# Shaping a minibinder for a cyanovirin-N domain protein

The surface our binder covers is built from several strands, a loop and a short helical stretch, with nonpolar side chains lying among polar and charged ones. It belongs to a cyanovirin-N domain-containing protein from Coleophoma, and the sequence shown may be a single domain of that protein.

Target: MRSFAFTVATILSTLALSQADGGFYTACDPSTFSYQRNYTGRLGFSVTLHGWLSGECEAADGTYTNSTVDLSSCIMNNDANLSWKANGSFVNTCQCDIASLPQLCCTCDTATNAEKSGVCIDLNDQVASMGGQLGCPNVSS

Starting binder: NPDKANANIAYVVISNYIKSDKEYTEEEIKEIAEEIKLGLKLLIKGKRIDDAKSFFNALKTKKNLRGVYDILLESEFTVQ

The binder has 80 residues. Its first helix lies across the target's strands, and its second meets the loop carrying the target's Arg42 and Leu43. Each design makes one substitution in the best design so far and is compared with it. All structures and binding effects here are computed, and only experiments could confirm them.

## 1. A10L

In the computational model, does A10L tighten or loosen the complex with the target?

Prediction: It loosens the complex greatly.

The binder's Ala10, in the first helix, only grazes the target's Leu43. With leucine there, the model finds no reliable way to dock the binder. A larger nonpolar side chain can fill a gap, but this position probably has no room to spare. We keep alanine.

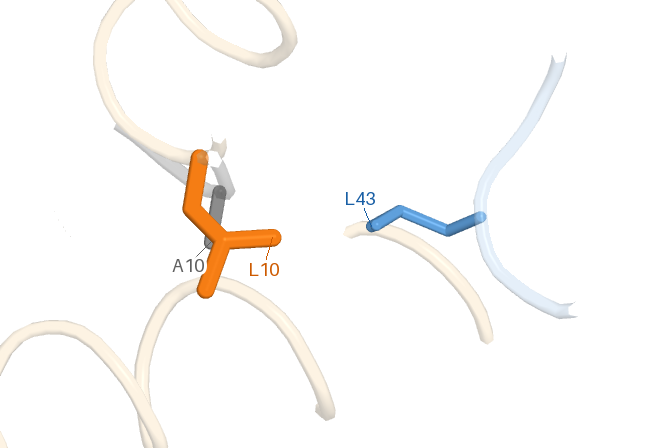
A10L beside the target's Leu43, with the old side chain gray, the new one orange and target residues blue. These views use one predicted model apiece and draw its polar contacts as dashes; some don't hold up in repeat predictions, and the text doesn't count them.

## 2. E31L

Is binding gained or reduced with E31L?

Prediction: Neither; modelled binding is about the same.

Glu31, in the binder's second helix, makes only glancing contact with the target's Arg42. The leucine version forms a hydrogen bond to that arginine through its backbone, which requires no particular side chain. Giving up the negative charge seems to cost little overall, but the new bond brings no clear benefit, so we keep Glu31.

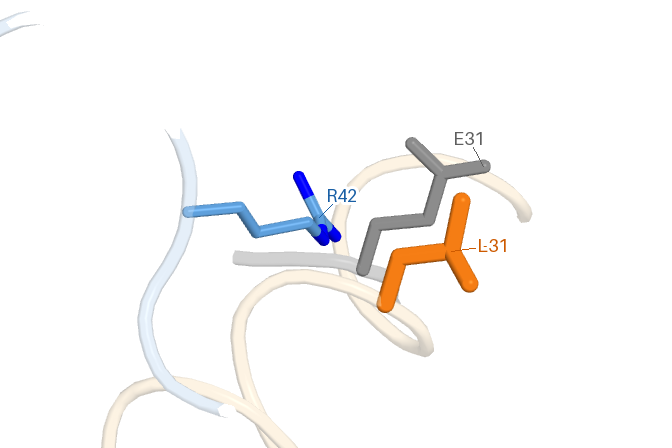
E31L with the target's Arg42.

## 3. A10E

What would you expect if A10E were applied to the binder and then tested against the target?

Prediction: Expect much weaker binding, most likely.

The binder's light touch on the target's Leu43 again gives way to a complex that cannot be placed with confidence. Glutamate is charged and leucine is nonpolar, yet both fare badly at position 10. Their shared feature, greater bulk than alanine, is the likeliest cause. Ala10 stays.

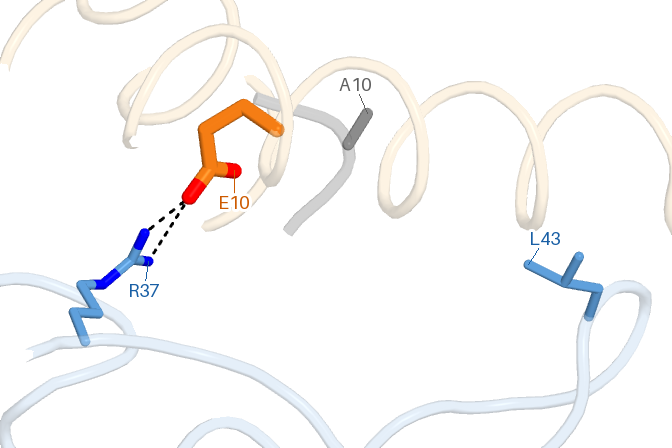
A10E with the target's Arg37 and Leu43.

## 4. K4N

If the K4N variant were made, would it lose its grip on the target?

Prediction: No, its computed grip stays about the same.

Lys4, near the start of the binder's first helix, rests against the target's Asp109 and Asn113 and forms a salt bridge with Asp109. Asparagine loses that bridge, but still touches Asn113 and hydrogen-bonds to its backbone. The binder's Asn8 also gains hydrogen bonds to the target's Arg37 and the backbone of Val91. One polar arrangement apparently stands in for another, and we retain lysine.

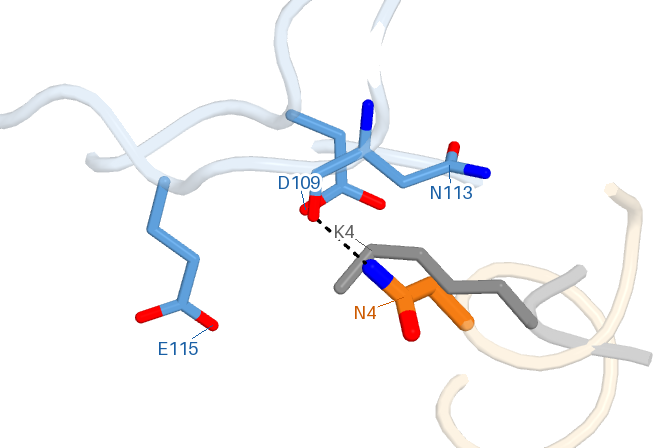
K4N with the target's Asp109, Asn113 and Glu115.

## 5. N8Y

Does N8Y tighten or loosen the modelled complex?

Prediction: Neither; the complex is essentially as tight as before.

Asn8, in the binder's first helix, hydrogen-bonds to the backbone of the target's Asn92. Tyrosine instead bonds to Arg37 and lies against Arg37, Leu49, Asn92 and Gln95, while the binder's Val12 picks up contact with the target's Tyr39. There is evidently room for a ring here, but touching more of the target does not guarantee a better design. Asn8 remains.

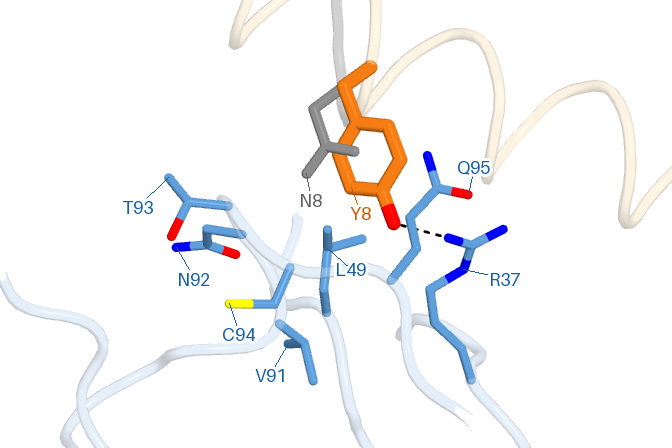
N8Y among target residues including Arg37, Leu49, Asn92 and Gln95.

## 6. T25D

With T25D, is binding gained or reduced?

Prediction: Neither; the estimate of binding hardly moves.

Position 25 lies in a binder loop, where neither threonine nor aspartate makes lasting contact with the target. The added charge has no partner across the interface, which fits the result. We leave threonine in place.

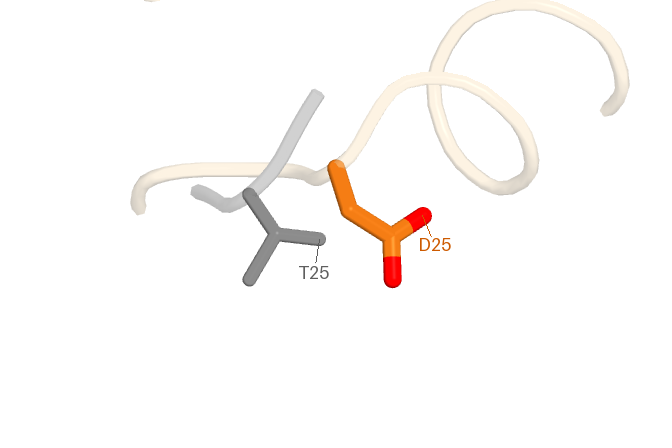
T25D, with no target residue close enough to be drawn.

## 7. E31D

What would you expect from a binder carrying E31D?

Prediction: Expect stronger binding, probably.

Aspartate keeps the negative charge on a shorter side chain. Where Glu31 only brushed the target's Arg42, the backbone of the binder's Asp31 now hydrogen-bonds to it. Leucine made that bond too without any gain, so the bond alone cannot be the explanation. A short acidic group may sit more favorably near the arginine, though the contacts do not settle this. E31D is carried forward in the best design so far.

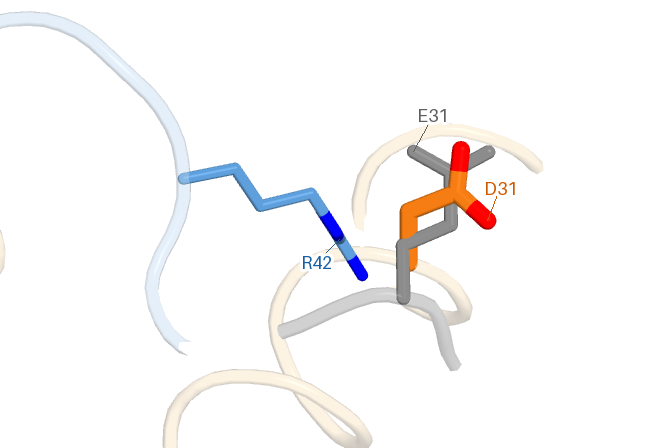
E31D with the target's Arg42.

## 8. L38F

Would the L38F variant lose its grip on the target?

Prediction: Yes, its modelled grip loosens.

Leu38, in the binder's second helix, nestles against the target's Leu43. Phenylalanine keeps that contact and reaches Gly44, and the binder's Asn8 gains a hydrogen bond to the target's Asp109. However, the binder's Asn1 and Asn16 lose touch with the target's Asn113 and Asn38, respectively. The bulky ring may shift how the whole binder sits. We keep leucine.

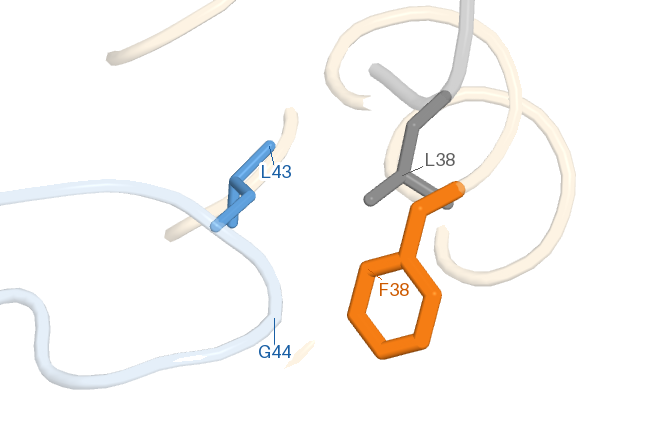
L38F with the target's Leu43 and Gly44.

## 9. V12D

In the model, does V12D make the complex tighter or looser?

Prediction: It makes the complex far looser.

Val12, in the binder's first helix, is enclosed by the target's Arg37, Asn38, Tyr39 and Leu49. With aspartate, no convincing bound arrangement emerges. An acid near Arg37 might look attractive, but shielding a charge from water is costly, and this site probably needs valine's nonpolar surface. Val12 stays.

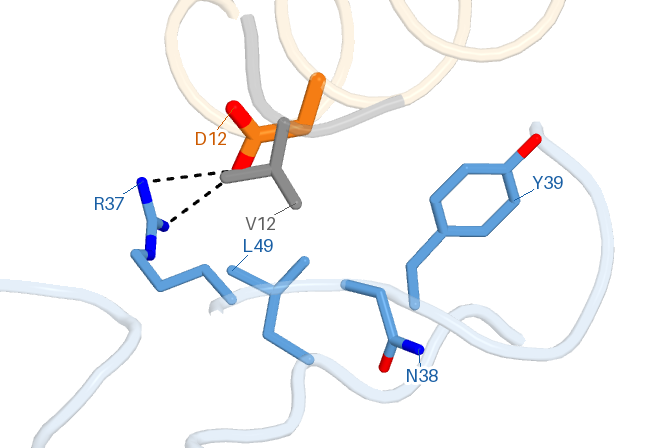
V12D with the target's Arg37, Asn38, Tyr39 and Leu49.

## 10. L38A

Does L38A bring a gain or a reduction in binding?

Prediction: A reduction in computed binding.

Alanine at binder position 38 no longer reaches the target's Leu43. The binder's Ala10 now contacts that leucine and Asn8 bonds to the target's Asp109, but Val12 and Asn16 lose the target's Asn38, and Lys4 loses its hydrogen bond to the Asn113 backbone. Since both a larger and a smaller side chain do worse, leucine appears well sized for the space, and we retain it.

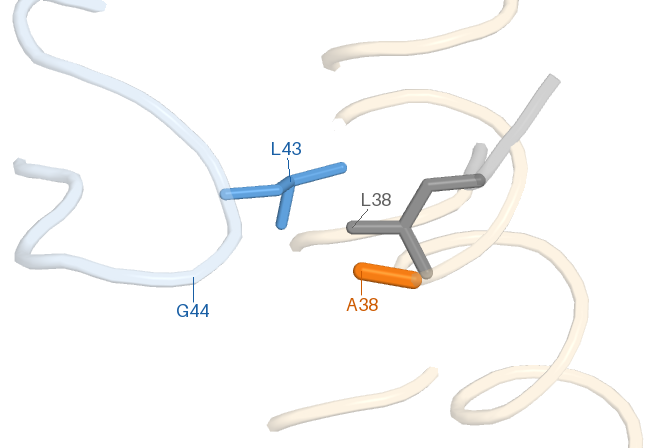
L38A with the target's Leu43 and Gly44.

## 11. V13A

What would you expect if V13A were made and tested against the target?

Prediction: Expect binding to be far weaker, in all likelihood.

Val13, in the binder's first helix, presses against the target's Tyr39 and Leu43. Trimming it to alanine leaves the model without a trustworthy placement for the binder. Valine's branches probably supply close nonpolar packing that a methyl group cannot. We keep Val13.

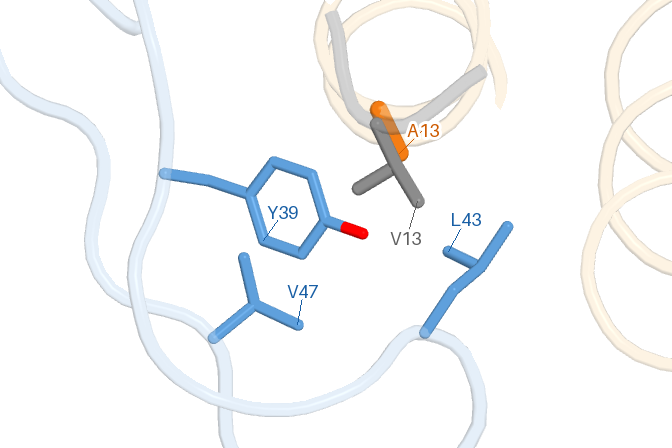
V13A with the target's Tyr39, Leu43 and Val47.

## 12. S15E

If S15E were introduced, would the binder lose its grip?

Prediction: No, its grip is expected to tighten.

Ser15, in the binder's first helix, has no persistent contact with the target. The longer glutamate reaches the target's Arg37 and forms a salt bridge. Elsewhere, the binder's Asp31 gains a salt bridge with Arg42 and its Asn8 a hydrogen bond to Asp109, while Lys4 loses its bond to the Asn113 backbone. Unlike position 12, this site seems able to offer Arg37 a charge without sacrificing nonpolar packing. S15E joins E31D in the best design so far.

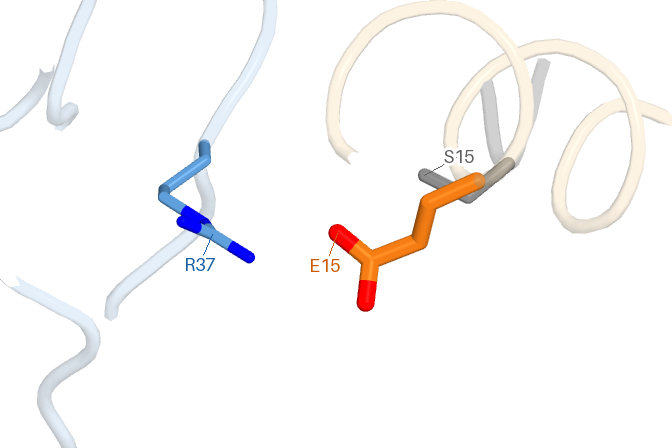
S15E with the target's Arg37.

## 13. G39Y

Does G39Y tighten or loosen the computed complex?

Prediction: It loosens the complex severely.

Gly39, in the binder's second helix, just skims the target's Leu43. Tyrosine makes no stable contact of its own, and its neighbors lose theirs: the binder's Glu35 gives up its packing and salt bridge with the target's Arg42, and the binder's Leu42 parts from Leu43. Glycine's lack of a side chain probably lets this helix approach the target's loop closely. Gly39 stays.

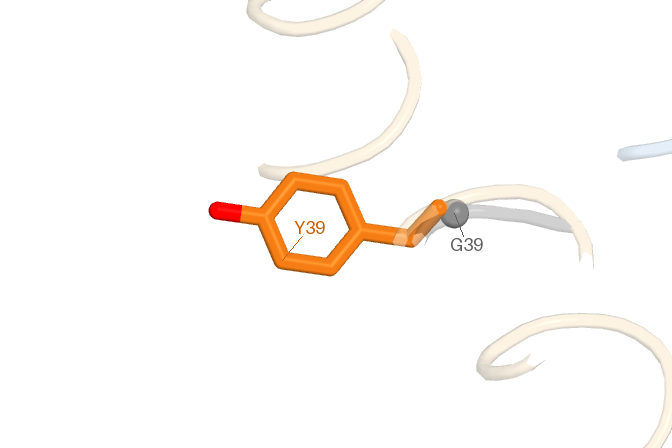
G39Y, with the old binder laid onto the new pose and no target residue close enough to be drawn.

## 14. V13L

Is binding gained or reduced when we make V13L?

Prediction: Modelled binding is sharply reduced.

Like valine, leucine at binder position 13 touches the target's Tyr39 and Leu43. The binder's Lys4 regains its hydrogen bond to the Asn113 backbone, and Asn8 loses its bond to Asp109. These small changes do not explain so large a drop. Taken with V13A, the result suggests that the site needs valine's size and shape as well as its nonpolar character, so we keep it.

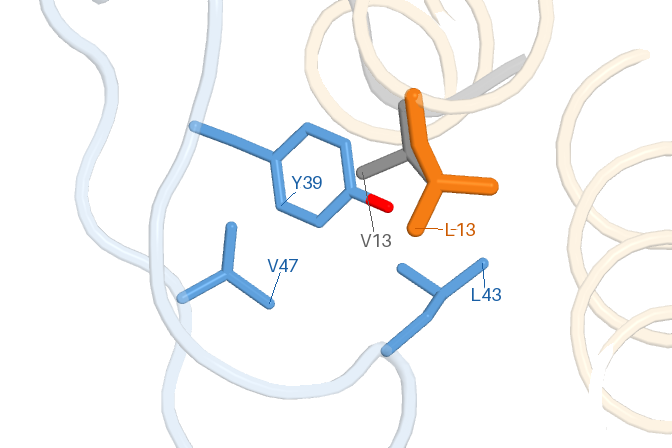
V13L with the target's Tyr39, Leu43 and Val47.

## 15. A5L

What would you expect on testing the A5L variant against the target?

Prediction: Stronger binding is likely.

Ala5, early in the binder's first helix, makes no sustained contact with the target. Leucine reaches across to lie against the target's Asn92, with no other contact changes. The substitution that fares so poorly at position 10 seems here to find open space at the edge of the interface. A5L is added to the best design so far.

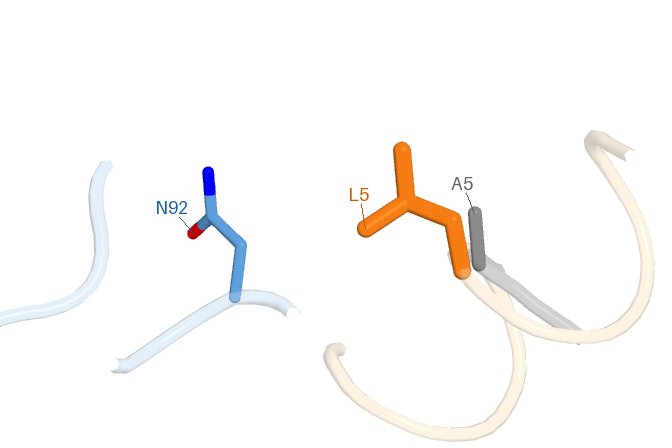
A5L with the target's Asn92.

## 16. E35D

Would a binder with E35D lose its grip on the target?

Prediction: Yes, its predicted grip loosens.

Glu35, in the binder's second helix, lies against the target's Arg42 and Leu43, forms a salt bridge with Arg42 and hydrogen-bonds to the Leu43 backbone. Aspartate preserves only the salt bridge, and the binder's Asp31 also loses its backbone bond to Arg42. Glutamate's extra length appears to matter as well as its charge. We keep Glu35.

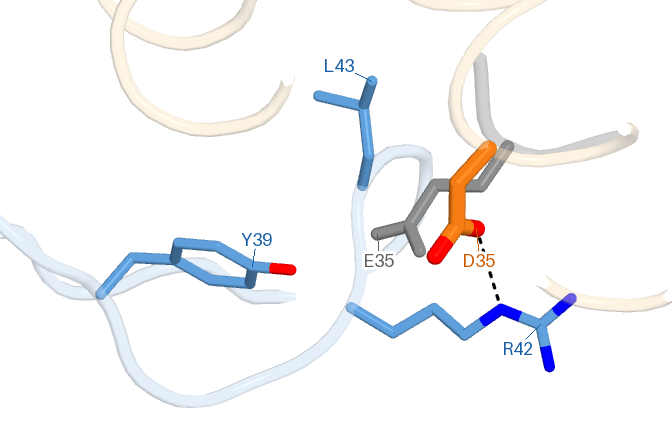
E35D with the target's Tyr39, Arg42 and Leu43.

## What this target wants from a binder

The best design overall combines A5L, S15E and E31D. It is predicted to bind far better than the starting binder, and its interface is modelled with confidence.

Final binder: NPDKLNANIAYVVIENYIKSDKEYTEEEIKDIAEEIKLGLKLLIKGKRIDDAKSFFNALKTKKNLRGVYDILLESEFTVQ

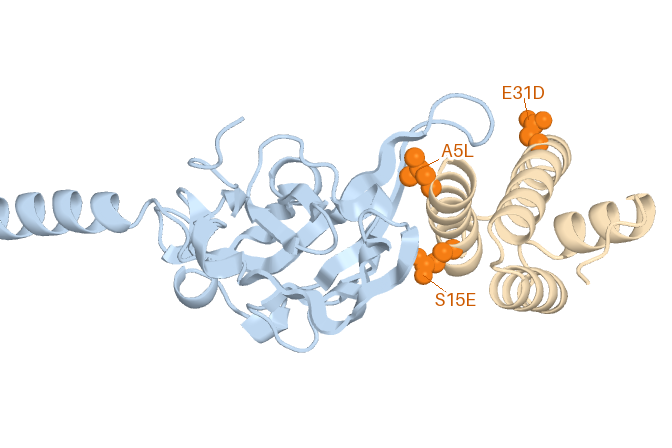
The whole final complex, with the target pale blue, the binder pale orange and the side chains that differ from the start shown as orange spheres.

The predictions favor a closely fitted nonpolar center. On the binder's first helix, Ile9 meets the target's Val47 and Leu49, Val12 sits against Arg37, Asn38 and Leu49, and Val13 meets Tyr39 and Leu43. On the second helix, Leu38 and Leu42 also cover the target's Leu43. Ile9 and Leu42 are never varied, so their roles rest on contacts alone.

Around that center, the predictions favor acids facing the target's arginines: the binder's Glu15 toward Arg37, and its short Asp31 and longer Glu35 toward Arg42. They also favor leucine at binder position 5, against the target's Asn92. Binder positions 4, 8 and 25 tolerate the alternatives tried.

The predictions argue against adding bulk at the binder's Ala10 or Gly39, placing an acid at Val12, resizing Val13 or Leu38, and shortening Glu35. They favor leaving the snug center intact and seeking new contacts around its rim.